# Designing a minibinder against a Rhizobiaceae monooxygenase

The binder covers a surface of the antibiotic biosynthesis monooxygenase from Rhizobiaceae where an alanine-rich helix lies beside a proline-containing loop, with arginines and other polar residues nearby. The 83-residue minibinder meets this surface with its second and third helices.

Target sequence: MNQRRRSIGVHLRITCGPLEAESLLSALRDLQRSSRREPGNRMFDILQSSEHAGGFLVIEEFETEAALAAHRASNHFQRFKEATASLSLMIERFARV

Starting binder: MVEEEVREYAKIFEEAPKLAEPPDPKYEDELNDYLAELHREYGLSMEAYLVGVRIINEAVKNRAPLEAVKRALEAAAEALRGR

Folding the sequences together gives this model.
Amino acid sequence: MNQRRRSIGVHLRITCGPLEAESLLSALRDLQRSSRREPGNRMFDILQSSEHAGGFLVIEEFETEAALAAHRASNHFQRFKEATASLSLMIERFARV
Amino acid sequence: MVEEEVREYAKIFEEAPKLAEPPDPKYEDELNDYLAELHREYGLSMEAYLVGVRIINEAVKNRAPLEAVKRALEAAAEALRGR
């Protein structure tokens, strides 16, 4: 029963203005709390830049594509998008090579 | 189809008295935790889990009472176990 499995990594740099940093962090922590409770989530880490208050890295890992799809369909993900819709975010996605 | 399945289970709560206030994060947490429990107990695939996620989304839009949504989630889990 040994199957080849690939976890799905999601690595983001999210940047906002310094006045928006507290709101972004609050929204990210709410998302993190809910995401970590998903059966298919293996990791959801938030790092904040020690040099720029509005600089964040988000490091996620999901067991399968279906787990990632479930995460993106979740109401807590939709709530995160709504909570941050008024923020001026720059988001850069990184793929593992 | 997943949309047809979601709509069928949503019938379980469509006519229930609606919440007076919009659902809050605590309501969503309780439903997501219950769905995670069902996933573990019924051995659901992640695809079947996604059906439950979409049922919760519909319940939030419908302002459905918590217990009616839990019944819908359990019905879906029971129907989808082993698939």
């Amino acid at each position: 029963m040994n199957q080849r499995r690939r976890s799905i990594g999601v690595h983001l740099r999210i940047t906002c203005g310094p006045l928006e940093a507290e709101s972004l962090l609050s929204a990210l922590r709410d998302l993190q709390r809910s995401s970590r409770r998903e059966p298919g989530n293996r990791m959801f880490d938030i790092l904040q830049s020690s040099e720029h208050a509005g600089g964040f890295l988000v490091i996620e890992e999901f067991e399968t594509e279906a787990a990632l799809a479930a995460h993106r369909a979740s109401n807590h993900f939709q709530r995160f998008k709504e909570a941050t819709a008024s923020l001026s975010l720059m988001i850069e996605r990184f793929a593992r090579v | 189809m997943v949309e047809e399945e979601v709509r069928e289970y949503a019938k379980i709560f469509e006519e229930a008295p609606k919440l007076a206030e919009p659902p809050d994060p605590k309501y969503e947490d309780e439903l997501n935790d219950y769905l995670a429990e069902l996933h573990r107990e019924y051995g659901l695939s992640m695809e079947a889990y996604l059906v439950g996620v979409r049922i919760i989304n519909e319940a939030v839009k419908n302002r459905a009472p918590l217990e009616a949504v839990k019944r819908a989630l359990e019905a879906a889990a029971e129907a989808l176990r082993g698939r």

All structures and binding outcomes here come from computational prediction, not measurement. Mutations are always in the binder, and each mutant is compared with the parent sequence, the best design up to that point.

## The rim and the contacts around target Arg37

How does the starting binder respond to Glu21Arg, Asp24Thr and Arg54Leu?

Result: Predicted affinity rises, and all three are kept. Loop positions 21 and 24 make no lasting target contact before or after. On helix 3, Leu54 grazes target Ala73, whereas arginine had no steady partner. Leucine may suit that nonpolar neighbor, but its contribution is not isolated.

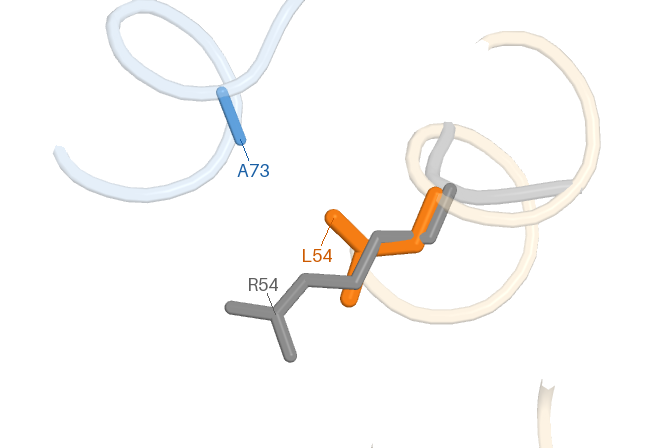
Arg54Leu beside target Ala73, with the old side chain gray, the new one orange and the target blue. Dashes in these pictures mark polar contacts in a single prediction; only those that persist from model to model count as bonds in the text.

What does Ala36Ile do on helix 2?

Result: It is predicted to improve binding and joins the parent sequence. Alanine only brushed target Pro39, while isoleucine rests against both Pro39 and Arg37, probably filling space that a methyl group leaves open. Binder Asp29 also gains a salt bridge to target Arg79.

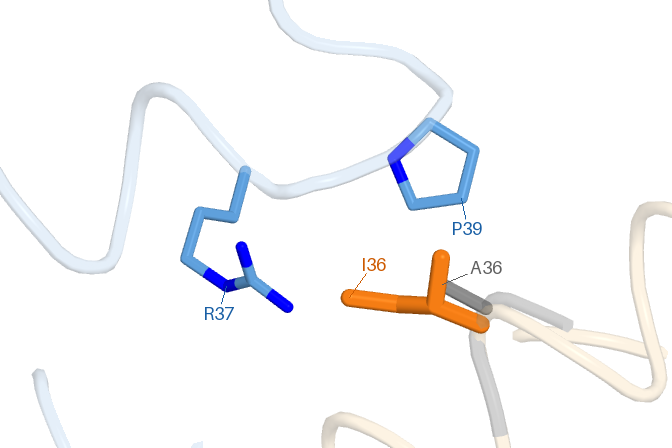
Ala36Ile with target Arg37 and Pro39.

What follows from the charge reversal Lys26Glu on helix 2?

Result: Predicted affinity is essentially unchanged, and Lys26 stays. Neither side chain steadily contacts the target, which may explain why the sign of the charge matters little.

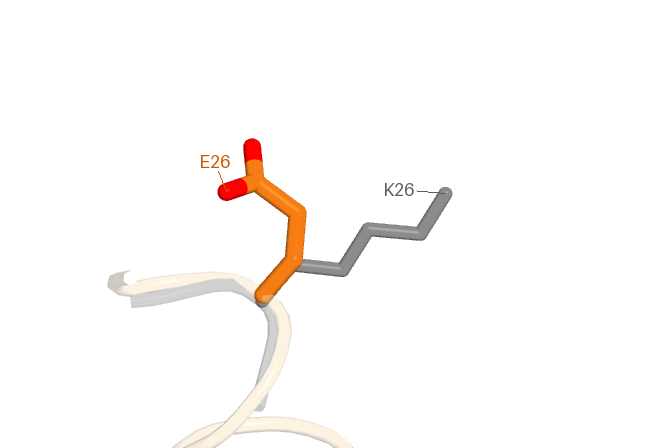
Lys26Glu, with no target residue near enough to be drawn.

How do Asp33Gln on helix 2 and Leu50Gln on helix 3 fare together?

Result: Predicted affinity falls sharply, and neither is kept. Position 33 trades its salt bridge with target Arg37 for a hydrogen bond. Leu50 covered target Ala69 and Ala70, but glutamine meets only Ala70. Losing a charge pair and placing an amide against a nonpolar surface could each be costly.

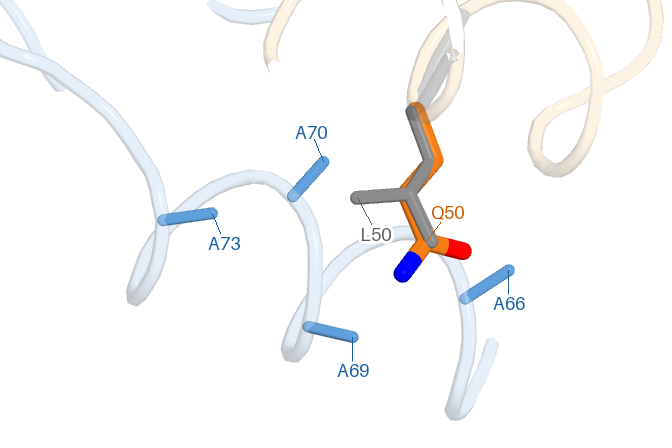
Leu50Gln with target Ala66, Ala69, Ala70 and Ala73.

What happens with Ala16Ser in a loop, plus Asp33Val and His39Lys on helix 2?

Result: This mutant comes out behind in the prediction and is dropped. Position 16 still has no steady target contact, and Lys39 lies against target Pro39 as histidine did. Val33 only skims target Arg37, losing the salt bridge, a plausible cost. Elsewhere, binder Asp29 switches from target Arg79 to Arg37, binder Met46 loses target Gly40, and binder Asn32 and Asn57 gain hydrogen bonds to target Asn75.

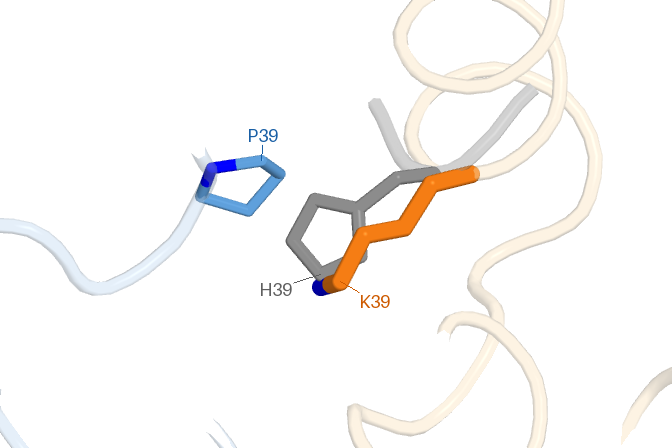
His39Lys beside target Pro39.

## Target Arg79 and the alanine-rich helix

What is the effect of Glu28Asp on helix 2?

Result: It is predicted to impair binding, so Glu28 remains. Aspartate preserves the contact with target Asn75 and the salt bridge to target Arg79, and also packs against that arginine. The contacts do not explain the loss, though the shorter side chain may constrain the fit.

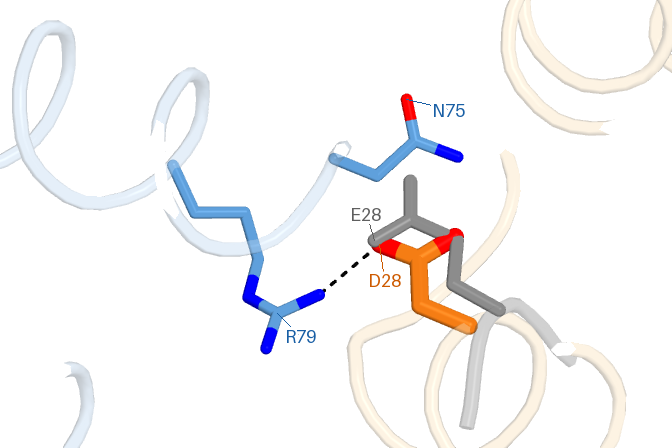
Glu28Asp with target Asn75 and Arg79.

Where does a mutant with Glu28Ala, Asp29Glu and Val53Pro stand?

Result: It comes out far behind in the prediction and is set aside. Ala28 still meets target Asn75, but positions 28 and 29 both lose their salt bridges to target Arg79. Pro53 retains valine's contact with target Ala73, yet lacks a backbone amide hydrogen and may distort helix 3. These effects cannot be separated.

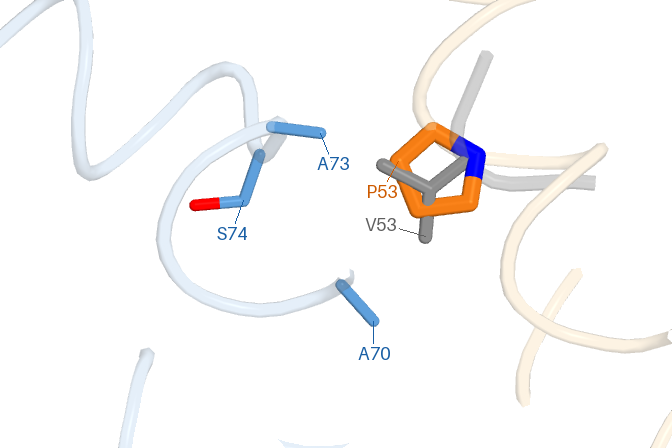
Val53Pro with target Ala70, Ala73 and Ser74.

What do the neighboring helix 3 mutations Met46Thr and Glu47Ile do?

Result: Predicted affinity falls steeply, leaving the parent sequence in place. Methionine spanned target Gly40, Ala66 and Ala67; threonine keeps only Ala67 and hydrogen-bonds to target Thr64. Ile47 meets target Ala66 as glutamate did. Binder Pro25 and Glu28 lose their interactions with target Arg79, binder Ile36 loses target Pro39, and binder Arg40 approaches the like-charged target Arg37. Such scattered changes suggest that the binder shifts on the surface.

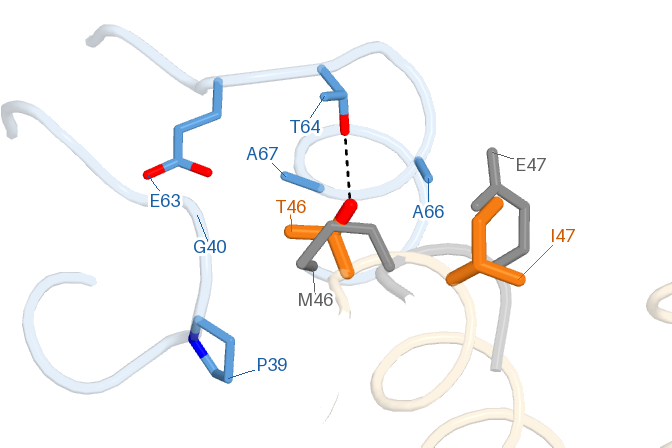
Met46Thr and Glu47Ile near target Gly40, Thr64, Ala66 and Ala67.

How does the interface respond to Glu28Pro, Leu50Phe and Leu54Phe?

Result: The combination is predicted to impair binding greatly and is discarded. Pro28 keeps target Asn75 but cannot form the salt bridge to Arg79. Phe50 adds target Ala73 to leucine's contacts, while Phe54 loses its light touch there. Binder Ile36, Met46 and Glu47 lose target Pro39, Gly40 and Ala66, respectively. Aromatic bulk may lift the binder, or proline may disturb helix 2.

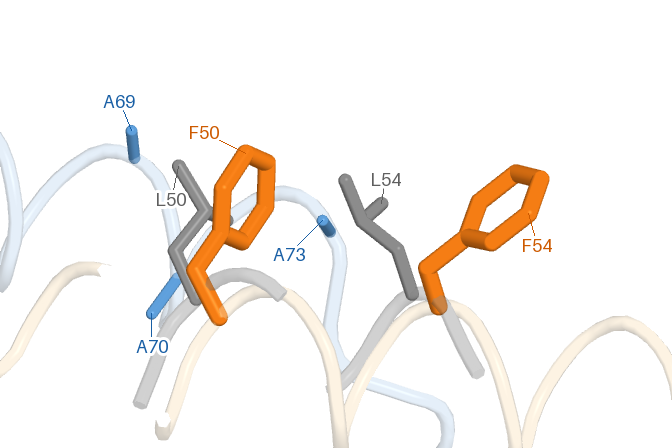
Leu50Phe and Leu54Phe with target Ala69, Ala70 and Ala73.

What does Glu28Met do alone?

Result: Predicted affinity stays about level, and the parent sequence keeps glutamate. Methionine holds the contact with target Asn75 without the salt bridge to Arg79. Since aspartate keeps that bridge yet fares worse, side-chain length seems to matter more than charge here.

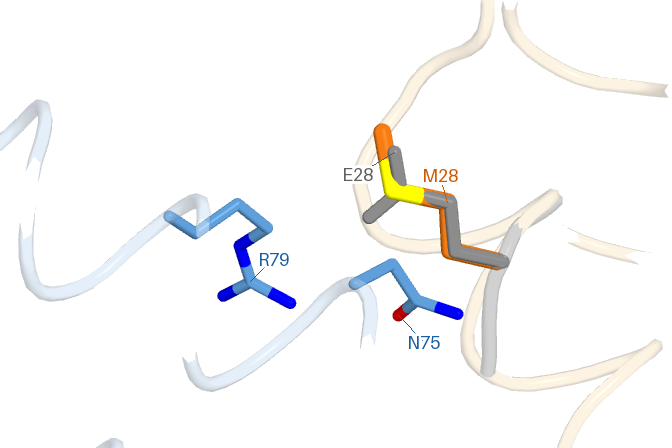
Glu28Met with target Asn75 and Arg79.

What comes of combining Asp29Asn, Glu47Ala and Leu50Gln?

Result: There is a large fall in predicted affinity, and none is retained. The binder cannot be placed reliably, so its new contacts are unknown. Previously, Asp29 paired with target Arg79, Glu47 met target Ala66, and Leu50 covered target Ala69 and Ala70. Leu50Gln again appears in a heavy loss, which casts suspicion on it without isolating it.

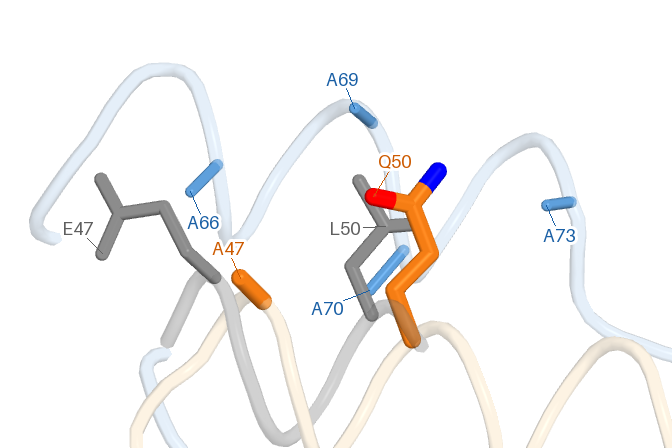
Leu50Gln and Glu47Ala with target Ala66, Ala69, Ala70 and Ala73.

## Target Pro39 and the neighboring helix face

How do Glu47Arg and Tyr49Gln fare on helix 3?

Result: The mutant comes out far behind in the prediction and is not adopted. No dependable bound arrangement emerges. In the parent sequence, Glu47 rests on target Ala66 and Tyr49 spans target Pro39 and Ala70, so either the charge reversal or the missing ring could be responsible.

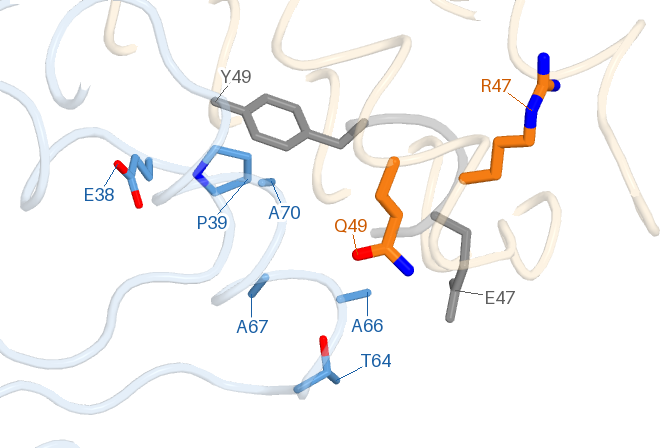
Tyr49Gln and Glu47Arg near target Pro39, Ala66 and Ala70.

What happens with Val2Ile on helix 1 and Tyr49His on helix 3?

Result: This mutant comes out ahead in the prediction and becomes the parent sequence. Position 2 has no steady target contact in either form. His49 keeps a ring against target Pro39 but gives up Ala70. The contacts do not account for the gain, which could come from either mutation.

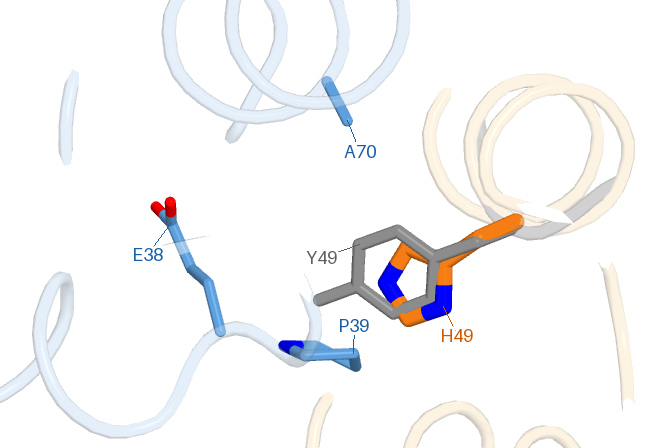
Tyr49His with target Glu38, Pro39 and Ala70.

What is the combined effect of Glu28Phe, Met46Pro and Asn57Lys?

Result: Predicted affinity falls a long way, and all three are dropped. Phe28 keeps target Asn75 but loses the salt bridge to Arg79, which binder Pro25 also stops touching. Met46 reached target Pro39, Gly40, Ala66 and Ala67, whereas proline reaches only Ala67. On helix 3, Asn57 hydrogen-bonded to target Asn75 and the Ala73 backbone; lysine merely brushes Ala73. Lost packing and lost hydrogen bonds may both contribute.

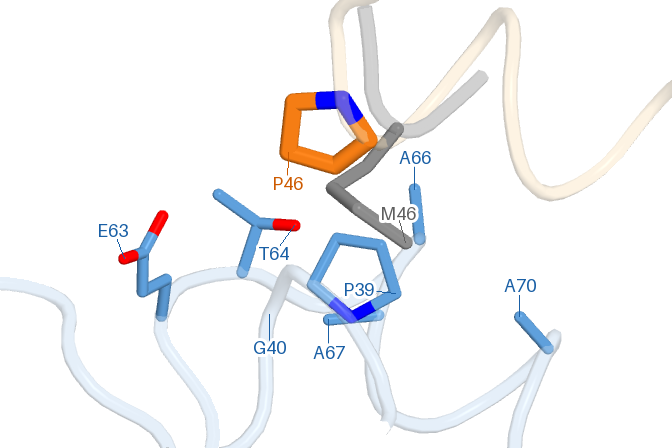
Met46Pro near target Pro39, Gly40, Ala66 and Ala67.

How does the binder respond to Glu47Met and Val60Asn on helix 3?

Result: The pair is predicted to impair binding severely and is not kept. Glu47 lay against target Ala66, and Val60 only grazed target Asn75. The mutant's placement is uncertain, and those modest contacts do not readily explain so large a loss.

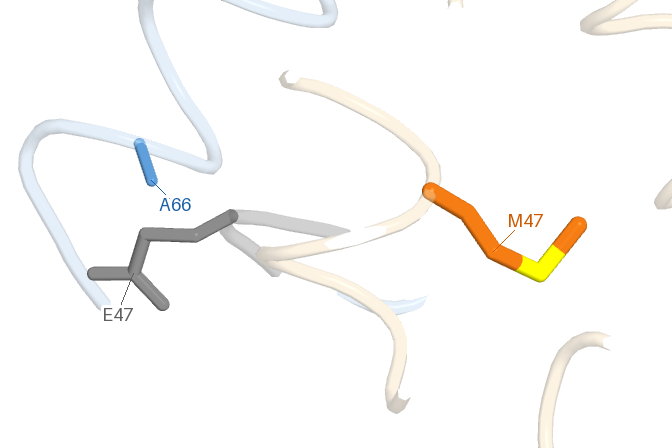
Glu47Met beside target Ala66, with the mutant overlaid on the parent sequence's pose.

What do Thr24Asp, Asn32Asp and His49Phe do together?

Result: Predicted affinity falls, and the parent sequence stands. Loop position 24 still lacks a steady target contact. On helix 2, Asn32 lightly touched target Arg37 and His76, while aspartate brushes only His76. Phe49 holds target Pro39 and regains Ala70, so added contact does not guarantee a better design. The responsible mutation is unclear.

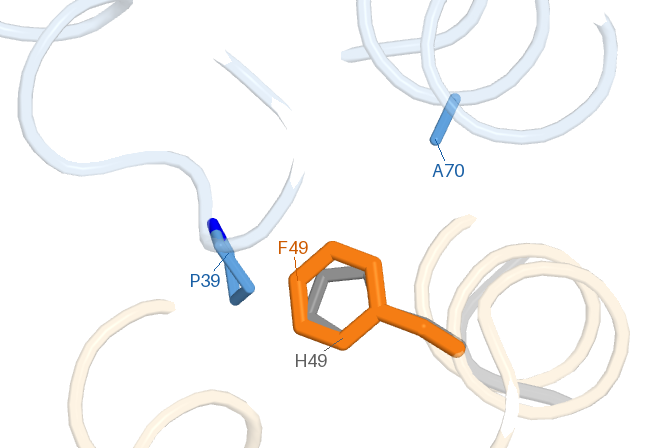
His49Phe with target Pro39 and Ala70.

Where do Met46Pro and Val53Lys leave the design?

Result: It comes out far behind in the prediction, and both are discarded. Met46 spanned the target's loop and helix, and Val53 covered target Ala73, but the mutant has no trustworthy pose for comparison. Proline may again lack the reach, and lysine may bring a charge onto a nonpolar patch.

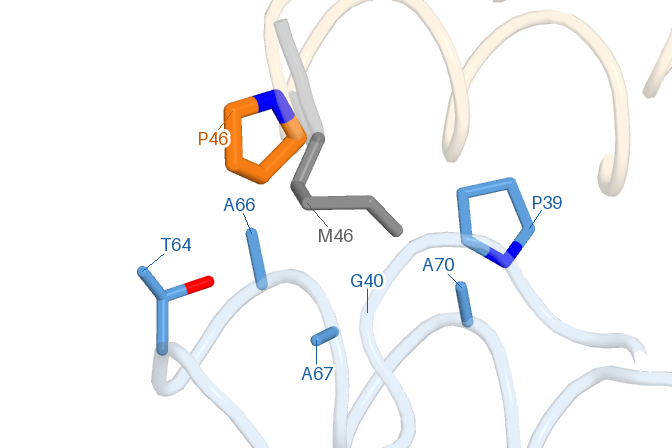
Met46Pro overlaid on the parent sequence's pose, near target Pro39, Gly40, Ala66 and Ala67.

What does Ile36Trp do on helix 2?

Result: Predicted affinity falls sharply, so Ile36 stays. Isoleucine fits against target Arg37 and Pro39, whereas the tryptophan mutant cannot be positioned with confidence. Together with the gain from alanine to isoleucine, this suggests room for a medium-sized side chain but not a bulky double ring.

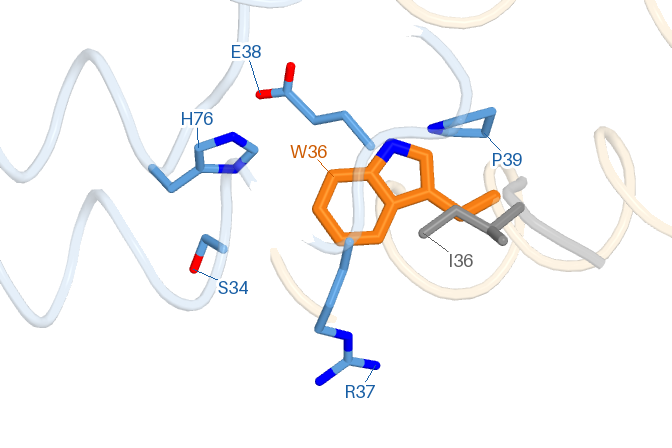
Ile36Trp near target Ser34, Arg37, Pro39 and His76.

## The whole interface

The best design carries Val2Ile, Glu21Arg, Asp24Thr, Ala36Ile, Tyr49His and Arg54Leu. It comes out far ahead of the starting binder in the prediction, and its interface is modelled with confidence.

Final binder: MIEEEVREYAKIFEEAPKLARPPTPKYEDELNDYLIELHREYGLSMEAHLVGVLIINEAVKNRAPLEAVKRALEAAAEALRGR

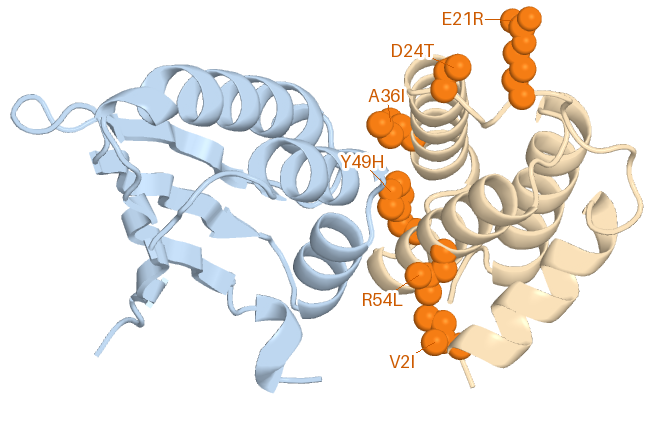
The final complex, with the target pale blue, the binder pale orange and side chains that differ from the start as orange spheres.

The predictions favor moderately sized nonpolar side chains over the target's proline and alanines. The clearest case is binder position 36, where isoleucine against target Arg37 and Pro39 outperforms both alanine and tryptophan. On helix 3, the favored design has Met46 reaching from target Pro39 and Gly40 to Ala66 and Ala67, Glu47 on target Ala66, Leu50 on target Ala69 and Ala70, and Val53 on target Ala73. Binder His39 and His49 set rings against target Pro39. Support for these other positions comes from combined mutations and is less certain.

Around this core, the predictions favor keeping binder Asp33 and Asp29 opposite target Arg37 and Arg79, respectively, and binder Asn57 hydrogen-bonded to target Ala73 and Asn75, though none is tested alone. Binder position 28 appears to prefer a long, flexible side chain, either glutamate or methionine. The changes to avoid are aspartate at 28 and tryptophan at 36 and, more tentatively, new prolines in the contact helices, shorter side chains at 46, replacements for Glu47, and polar residues at 50 or 53.